# Fitting a minibinder to the β-strands of an ACT domain protein

A surface built from β-strands poses two chemical problems: its nonpolar side chains need a partner of matching shape, and any polar groups hidden from water need new hydrogen bonds. Here that surface belonged to an ACT domain-containing protein from Candidatus Altarchaeales, and the partner was a 75-residue minibinder.

The target sequence, possibly one domain of the protein: MKIFLKDTPGSLIRVIEPISANNANILSIVHSHKFKENDEIPVEIVFGIDDIKSVENVQNALLKEGLKISEINIEGKKYYKKRTKTIIMVGHVIDKDIRGTIDRINEGGLVYDLNVIMKSPDSVSACMLKIEYDEVQEGQINETLNEICKEKDFLLISGLN

The starting binder: PSIEEYIELYSEELEMHFRAMREFGSYEMFELVVPSGTWRLQLTDDAESLVVWFRENGETGEEDYRQGLFRPPLN

Predicted structure:
Amino acid sequence: MKIFLKDTPGSLIRVIEPISANNANILSIVHSHKFKENDEIPVEIVFGIDDIKSVENVQNALLKEGLKISEINIEGKKYYKKRTKTIIMVGHVIDKDIRGTIDRINEGGLVYDLNVIMKSPDSVSACMLKIEYDEVQEGQINETLNEICKEKDFLLISGLN
Amino acid sequence: PSIEEYIELYSEELEMHFRAMREFGSYEMFELVVPSGTWRLQLTDDAESLVVWFRENGETGEEDYRQGLFRPPLN
């Protein structure tokens, strides 16, 4: 985790207390005095934590203290704001390998809800998907959806929120 | 072209999406991209029609969306 602190007495304690209060073990703290900017010093904190929900609790606790968090890495992965999107596809969505469609979407996000309407095996069907993804992957998700719909001849509408 | 002319031009696509949105019961606003521009679609509260907005290609502002109503054909 990387944050920027003011170079004042007690600033570091304001970071350590919320982390410890959320059952996180602080493993190291790197205080980079050489890179001071606008009276703020970058601080890198490595801590051990039991699950991903506890990371959110630490993050929320630090935000409540008014601290700026520039980056959080867990096992070499960066965490970004999550977004959700509702998608409706119309066409032969079942006949043209619905599992393969879901697997391709899941390469960049998570399909967490699927609803299908099929009136007959040989007729046009519809499916509604709900997808969770990192904000930075929205472009890739949209590109994947457009590619699938072009390849499989589906009509696509995408939720705006 | 007027919004009504675009509604007629894309009536088949609008009807298919209207029926899907109604059957799923989704009152979210959706975006439909077509060769002439971009639609925004939303079911009316009674689920009998779509409120639609259309913005032509090359237009980029929210104020460039023109509002209309799509009523599915009667049987």
């Amino acid at each position: 985790m990387k944050i920027f602190l003011k170079d004042t007495p007690g600033s570091l304690i304001r970071v350590i207390e919320p982390i410890s209060a959320n059952n996180a073990n602080i493993l190291s703290i790197v205080h980079s005095h050489k890179f001071k900017e606008n009276d703020e010093i970058p601080v890198e904190i490595v801590f051990g934590i039991d699950d991903i929900k506890s990371v959110e609790n630490v993050q929320n606790a630090l935000l409540k203290e008014g601290l700026k968090i520039s980056e959080i890495n867990i096992e070499g992965k960066k965490y970004y704001k999550k977004r959700t999107k509702t998608i409706i596809m119309v066409g032969h969505v079942i006949d043209k390998d619905i599992r393969g469609t879901i697997d391709r979407i899941n390469e960049g996000g998570l399909v967490y809800d699927l609803n299908v309407i099929m009136k007959s095996p040989d007729s046009v069907s519809a499916c509604m998907l709900k997808i969770e993804y990192d904000e930075v992957q929205e472009g890739q998700i949209n590109e994947t959806l457009n590619e699938i719909c072009k390849e499989k001849d589906f009509l696509l509408i995408s939720g705006l929120n | 072209p007027s919004i009504e002319e675009y509604i007629e031009l894309y009536s088949e696509e609008l009807e298919m999406h209207f029926r899907a949105m109604r059957e799923f019961g989704s009152y979210e606003m959706f975006e439909l991209v077509v060769p002439s521009g971009t639609w925004r679609l939303q079911l009316t509260d009674d689920a009998e029609s779509l409120v639609v907005w259309f913005r032509e290609n090359g237009e980029t502002g929210e104020e460039d969306y023109r509002q209309g109503l799509f009523r599915p054909p009667l049987n």

All structures and binding effects described here were predicted by computation, and none was measured.

The binder met the target mainly through its first helix, its first strand and the loop between them. Below, residues numbered up to 75 belong to the binder, and higher numbers to the target. Each trial altered the running best, initially the starting binder, and was compared with it.

## Trial 1: H to N at position 17, F to T at position 24

In the binder's helix, H17 touched target L155 and I157, while F24 covered a patch formed by I88, N115, V116, I117, A126, C127 and M128. The pair was predicted to be severely damaging. No reliable binding pose emerged, plausibly because two smaller polar side chains could not cover this largely nonpolar surface.

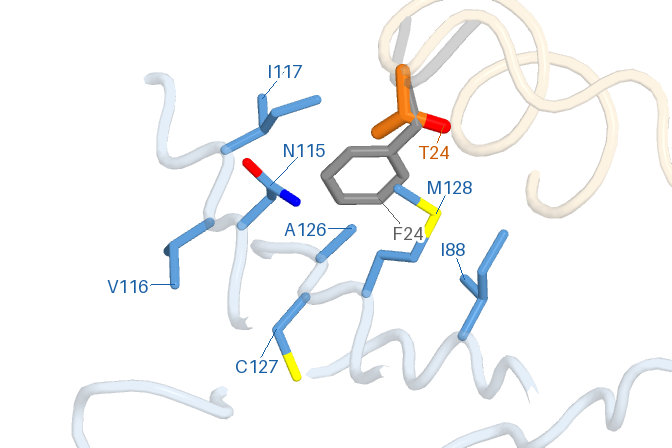
F to T at position 24, overlaid on the earlier pose near I88, I117 and M128, with the old side chain gray, the new one orange and target residues blue. Dashes in these pictures mark polar contacts in a single prediction; the text follows the consensus of the predictions, so the two can differ.

## Trial 2: E to L at position 31, L to I at position 32

On the first strand, E31 made a backbone hydrogen bond with target S158 and touched L160, and L32 rested on I157. The variant was far inferior by the score and could not be placed with confidence. Leucine can make the same backbone bond as glutamate, so the cause may have been the lost charge or the altered branching at 32.

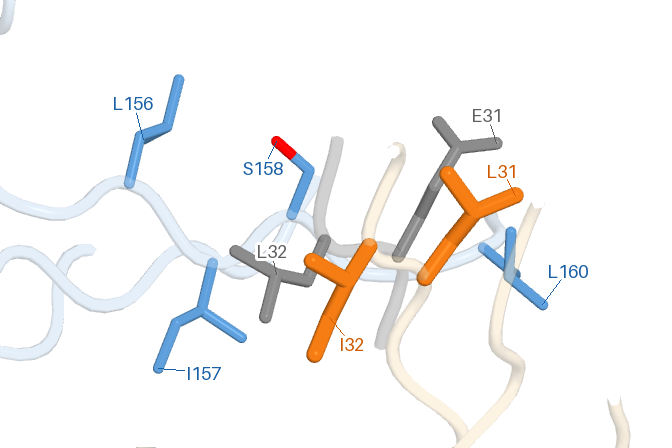
E to L at position 31 and L to I at position 32, beside target I157, S158 and L160.

## Trial 3: M to L at position 21, F to V at position 24, R to L at position 40

M21 reached from the helix to target I157, F24 covered its patch, and R40 on the second strand touched L160. Together the substitutions were predicted to be damaging. L21 added I88 and L40 kept L160, but V24 reached only I88, A126 and M128, and L32 lost I157. The reduced coverage probably outweighed the gains, which included a salt bridge from E28 to target K130.

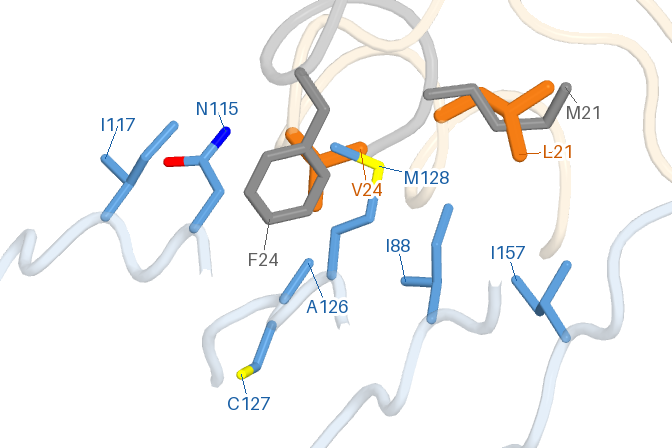
F to V at position 24 and M to L at position 21, near target I88, M128 and I157.

## Trial 4: M to L at position 16, E to D at position 23

Helix residue M16 lay against target L155, while E23 touched I117 and formed a salt bridge with K119. This variant was superior by the score and became the running best. L16 kept L155, whereas the shorter D23 lost the salt bridge and only grazed I117. These contacts did not explain the gain.

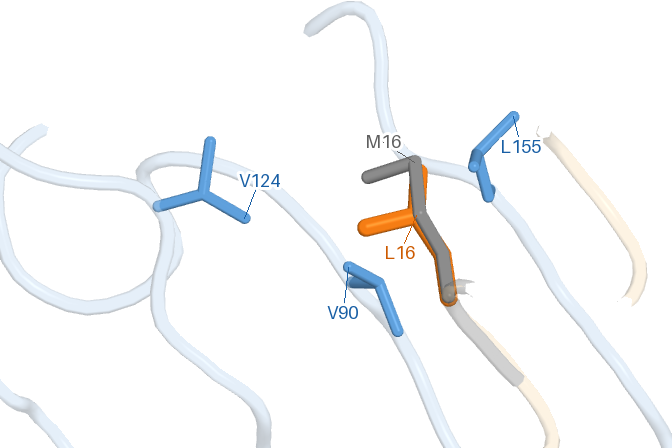
M to L at position 16, with target V90, V124 and L155.

## Trial 5: L to M at position 16, E to W at position 28

L16 contacted target L155, and loop residue E28 lay against T86 and hydrogen-bonded to it. The change was predicted to be highly damaging, leaving no dependable pose. Since the starting binder had accommodated M16, the likelier cause was the bulky tryptophan, which lacks glutamate's hydrogen-bond-accepting carboxylate.

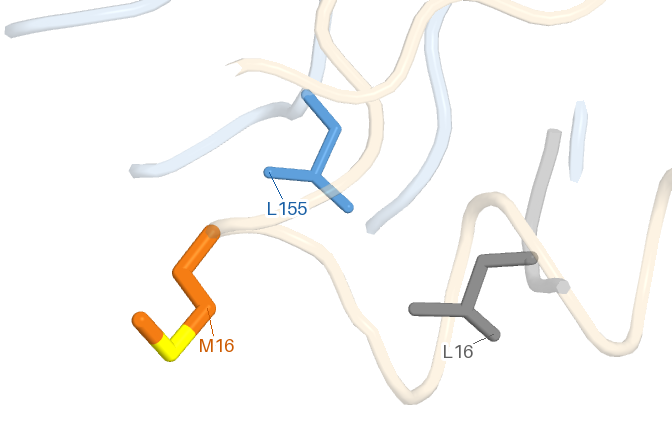
L to M at position 16, overlaid on the earlier pose beside target L155.

## Trial 6: L to F at position 16, F to T at position 30

L16 touched target L155, while F30 on the first strand spanned T86, I88, I157, S158 and G159. By the score the result was far inferior, and its placement was uncertain. Threonine may have been too small to replace the ring, although crowding at 16 could have contributed.

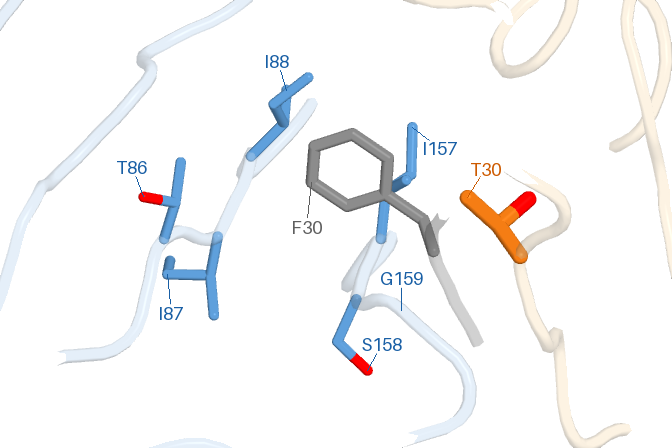
F to T at position 30, among target T86, I88 and I157.

## Trial 7: F to I at positions 24 and 30

The two binder rings covered adjoining patches that shared target I88. Replacing both was predicted to be severely damaging. No trustworthy pose remained, suggesting that nonpolar character alone was insufficient: isoleucine is shorter than phenylalanine and lacks its flat face.

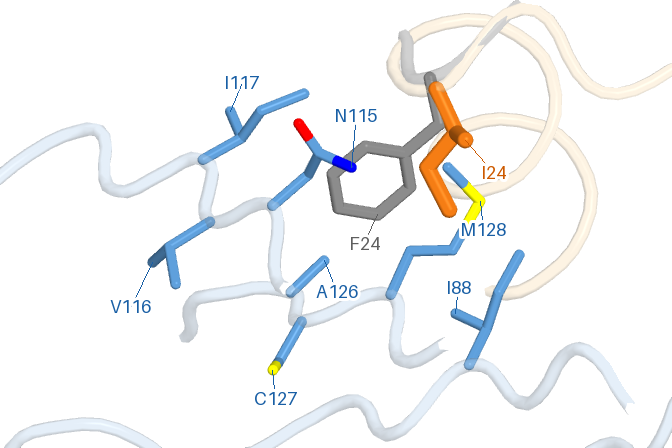
F to I at position 24, overlaid on the earlier pose near target I88, I117 and M128.

## Trial 8: E to I at position 13, F to L at position 30

Helix residue E13 brushed target L155, and F30 covered the surface around I88 and I157. The variant proved far inferior by the score, with no reliable pose. Leucine perhaps underfilled the ring's space, though its effect could not be separated from that of I13.

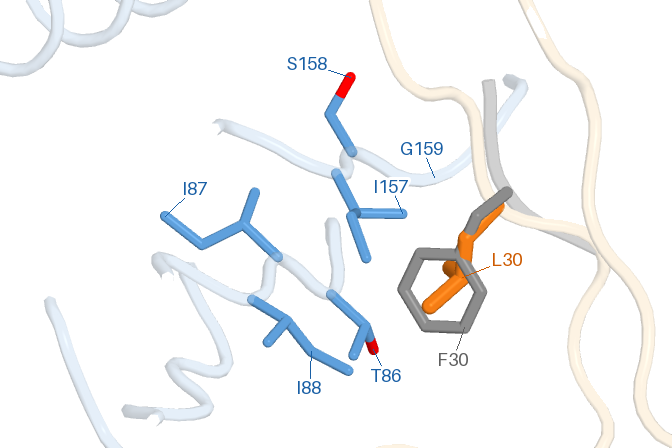
F to L at position 30, with target T86, I88 and I157.

## Trial 9: E to K at position 13, E to G at position 28, F to Q at position 30

E13 lightly touched target L155, E28 hydrogen-bonded to T86, and F30 lay across T86, I88 and I157. The combination was predicted to be strongly damaging and gave no convincing complex. Charge reversal, a looser loop and a polar amide on nonpolar surface were all possible causes.

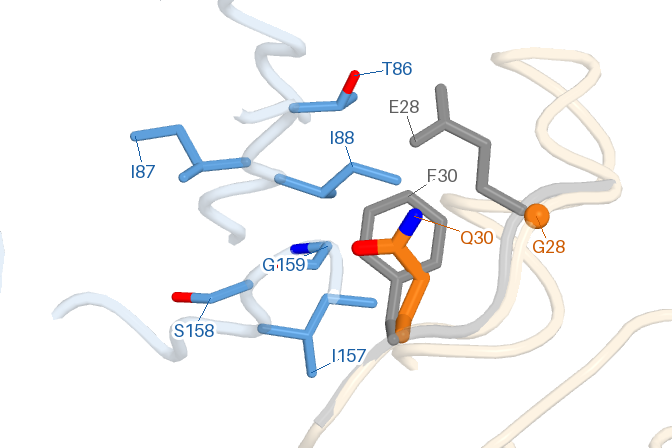
F to Q at position 30 and E to G at position 28, overlaid on the earlier pose near target T86, I88 and I157.

## Trial 10: H to R at position 17, D to Y at position 23

H17 sat against target L155 and I157, and D23 grazed I117. This pair was far inferior by the score. Yet R17 retained both partners and Y23 settled against I117, so the contacts offered little explanation. Holding a charged arginine beside nonpolar residues may have been costly.

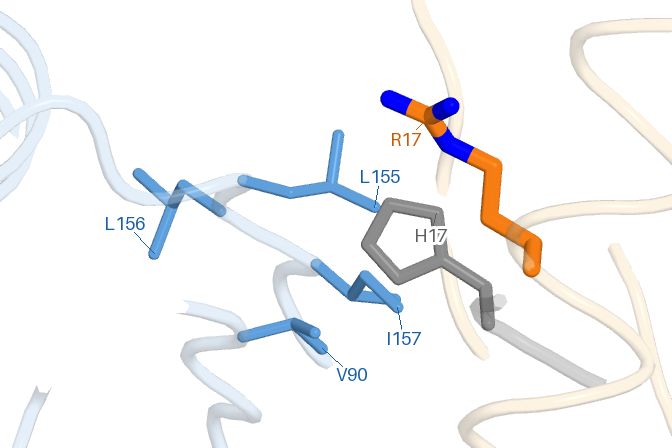
H to R at position 17, near target L155 and I157.

## Trial 11: H to W at position 17, L to V at position 32

H17 and L32 approached target I157 from helix and strand, with H17 also touching L155. The substitutions were predicted to be damaging. Both new residues kept I157, but W17 lost L155, suggesting that the larger ring fitted less well.

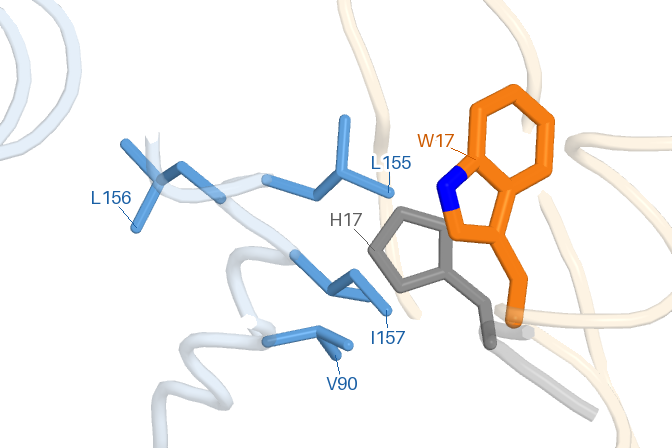
H to W at position 17, near target L155 and I157.

## Trial 12: L to D at position 16, Y to R at position 27

L16 rested on target L155, while loop residue Y27 had no persistent target contact. The pair was predicted to be advantageous, and both substitutions were carried forward. D16 still touched L155, R27 found no steady partner, and D23 gained a salt bridge with target K119. The benefit may therefore have been indirect, and could not be assigned to either substitution.

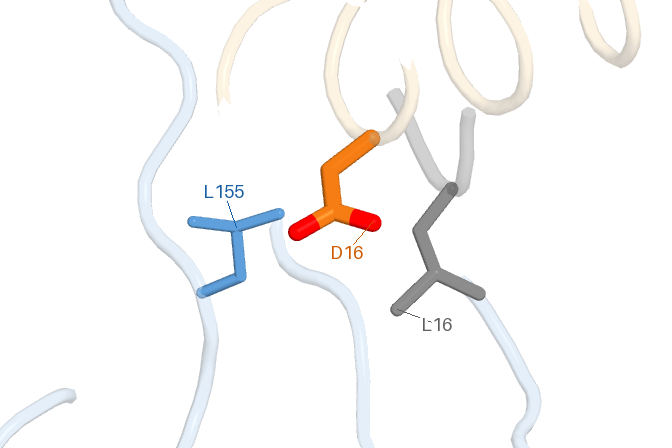
L to D at position 16, beside target L155.

## Trial 13: H to L at position 17, L to Y at position 32, E to S at position 63

In the new running best, H17 touched only target I157, and neither L32 nor loop residue E63 held a steady contact. Superior by the score, this variant became the running best. L17 covered L155 and I157, and Y32 reached I157. Elsewhere E13 gained L155, M21 gained I157 and F24 gained V116, although E28 lost its packing against T86. Fuller nonpolar coverage probably explained the joint benefit.

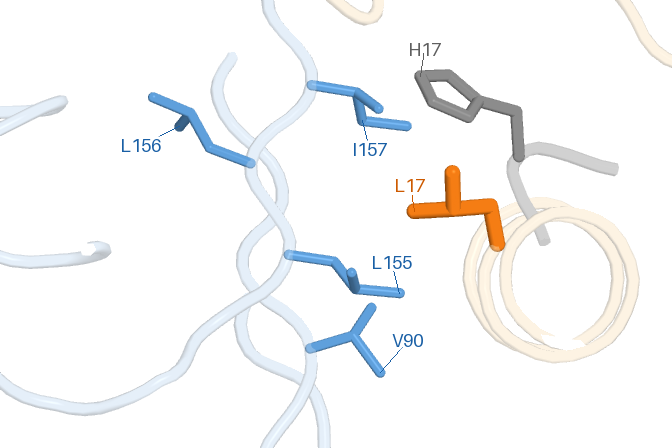
H to L at position 17, near target L155 and I157.

## Trial 14: F to L at position 24, Y to R at position 32, W to F at position 39

F24 occupied its broad patch, Y32 touched target I157, and W39 on the second strand had no lasting target contact. The set was predicted to be tolerated, and the running best stayed unchanged. L24 kept I88, N115, I117 and M128, while R32 touched L155 and I157 and hydrogen-bonded to the L156 backbone. F39 found no partner. New packing by R32, by D23 on I117 and by E28 on T86 may have offset both the smaller footprint at 24 and the approach of binder R22 to the like-charged K119.

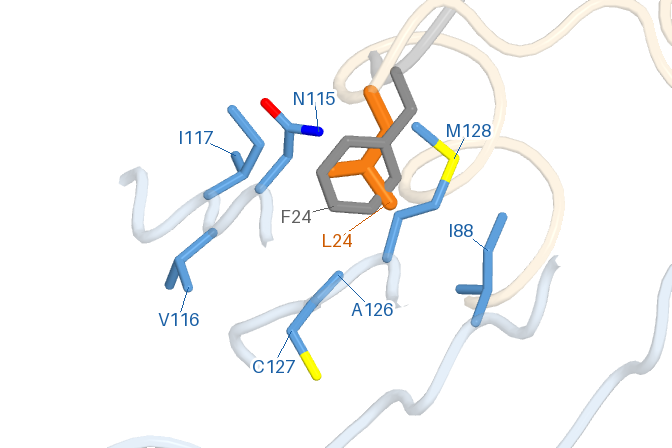
F to L at position 24, among target I88, N115, I117 and M128.

## Trial 15: F to L at position 24, Y to R at position 32

F24 again started on the patch around target M128, and Y32 on I157, but W39 was retained. The variant was about level by the score and was not adopted. L24 and R32 made the same contacts as in trial 14, implying that the change at 39 mattered little. Whether leucine needed the arginine's help remained unresolved.

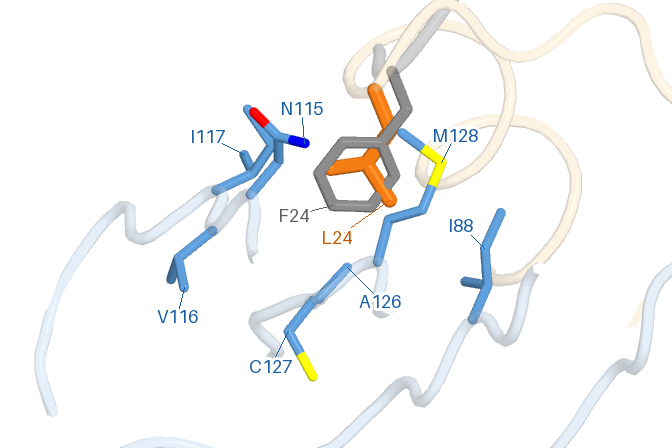
F to L at position 24, with target I88, I117, A126 and M128.

## Trial 16: F to W at position 24, F to I at position 30

F24 and F30 both contacted target I88, extending to M128 and I157 respectively. The substitutions were predicted to be severely damaging, and no secure pose was found. Tryptophan may have been too large, but I30, shared with trial 7, was an equally plausible cause.

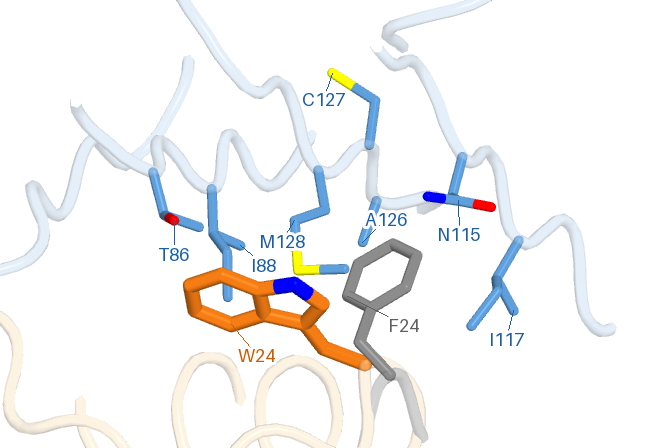
F to W at position 24, overlaid on the earlier pose near target I88, I117 and M128.

## Trial 17: E to F at position 13, F to M at position 24, F to L at position 30

E13 now lay against target L155, while F24 and F30 covered their patches around I88. The variant was far inferior by the score and lacked a reliable pose. All the new side chains were nonpolar, again suggesting that shape mattered.

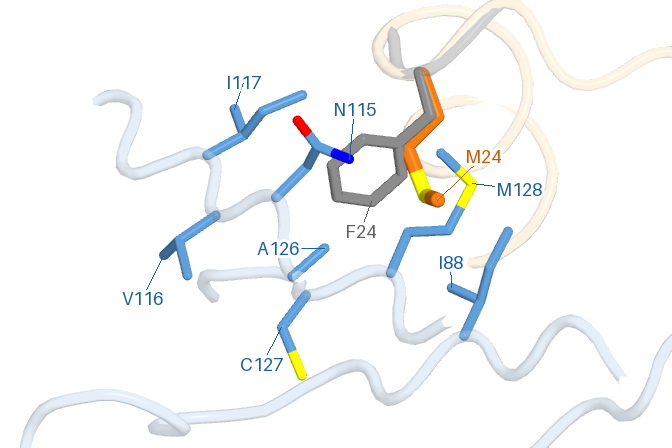
F to M at position 24, overlaid on the earlier pose near target I88, I117 and M128.

## Trial 18: R to K at position 19, F to K at position 24, E to A at position 31

Helix residue R19 grazed target K119, F24 covered its patch, and E31 touched L160 while pairing with the S158 backbone. These changes were predicted to be very damaging, with no credible placement. A charge on the nonpolar patch was a likely cause, though A31 also removed a side chain that had met L160.

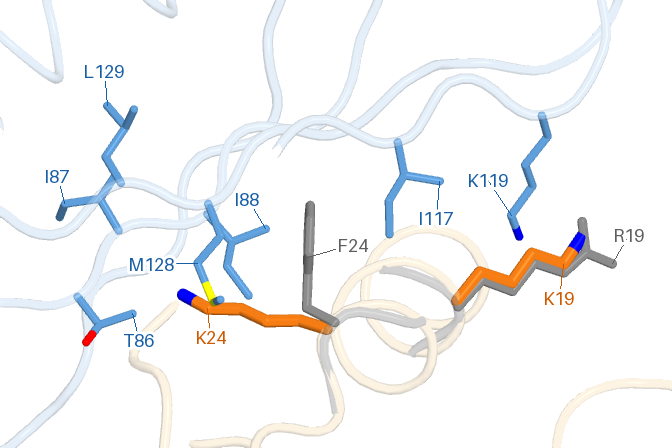
F to K at position 24 and R to K at position 19, overlaid on the earlier pose near target I88, K119 and M128.

## Trial 19: D to Y at position 16, F to R at position 24, L to F at position 41

D16 only brushed target V90 and L155, F24 covered its patch, and L41 on the second strand skimmed I157. By the score, this variant was far inferior. R24 formed a salt bridge with D113 and a hydrogen bond to the L114 backbone, but kept only N115 and M128 from the old patch. Y16 touched V124 and bonded to its backbone, F41 met I157, R19 gained I117, and L17 and M21 gained I88. However, E13 and L17 lost L155, and M21 lost I157. The new interactions apparently could not repay the disturbed nonpolar packing.

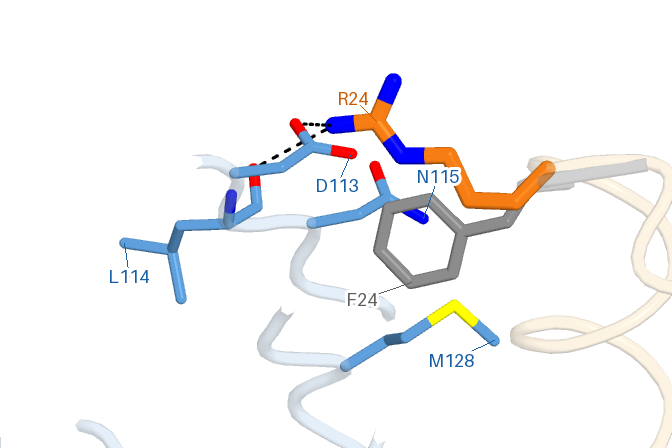
F to R at position 24, with the old binder overlaid on the new pose near target D113, L114, N115 and M128.

## The resulting design

The overall best came from trial 13 and was far superior to the start by the score. It carried D16, L17, D23, R27, Y32 and S63, accumulated through trials 4, 12 and 13.

Its sequence: PSIEEYIELYSEELEDLFRAMRDFGSREMFEYVVPSGTWRLQLTDDAESLVVWFRENGETGESDYRQGLFRPPLN

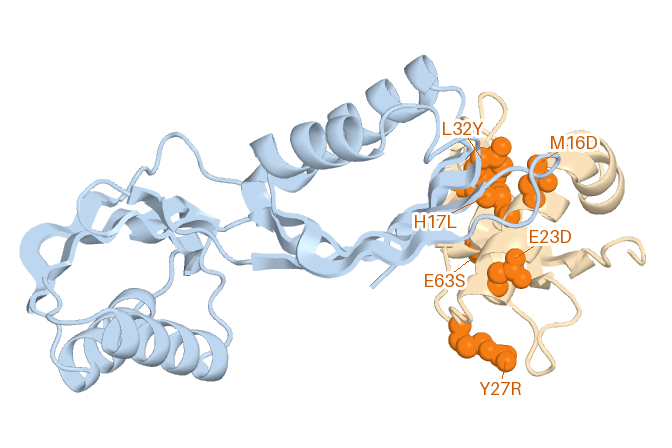
The final complex, with the target pale blue, the binder pale orange and side chains that differ from the start as orange spheres.

## What the target wants from a binder

The predictions favored phenylalanine at binder positions 24 and 30, covering adjoining patches around target I88. Leucine at 24 was tolerated alongside R32. Every variant lacking F30 lost its reliable pose, although each also carried other substitutions.

Around these rings, the favored design covered target L155 and I157 with the largely nonpolar L17, M21 and Y32. Its acidic residues D23 and E28 met target K119 and T86, and the backbones of M29 and E31 paired with L160 and S158. Position 16 did not need to be nonpolar.

The predictions argued against small or charged residues at 24, replacing F30, large side chains at 17 and removing the glutamates at 28 and 31, though all these warnings came from combined substitutions. They favored well-fitted nonpolar coverage, with polar bonds added where that coverage was preserved.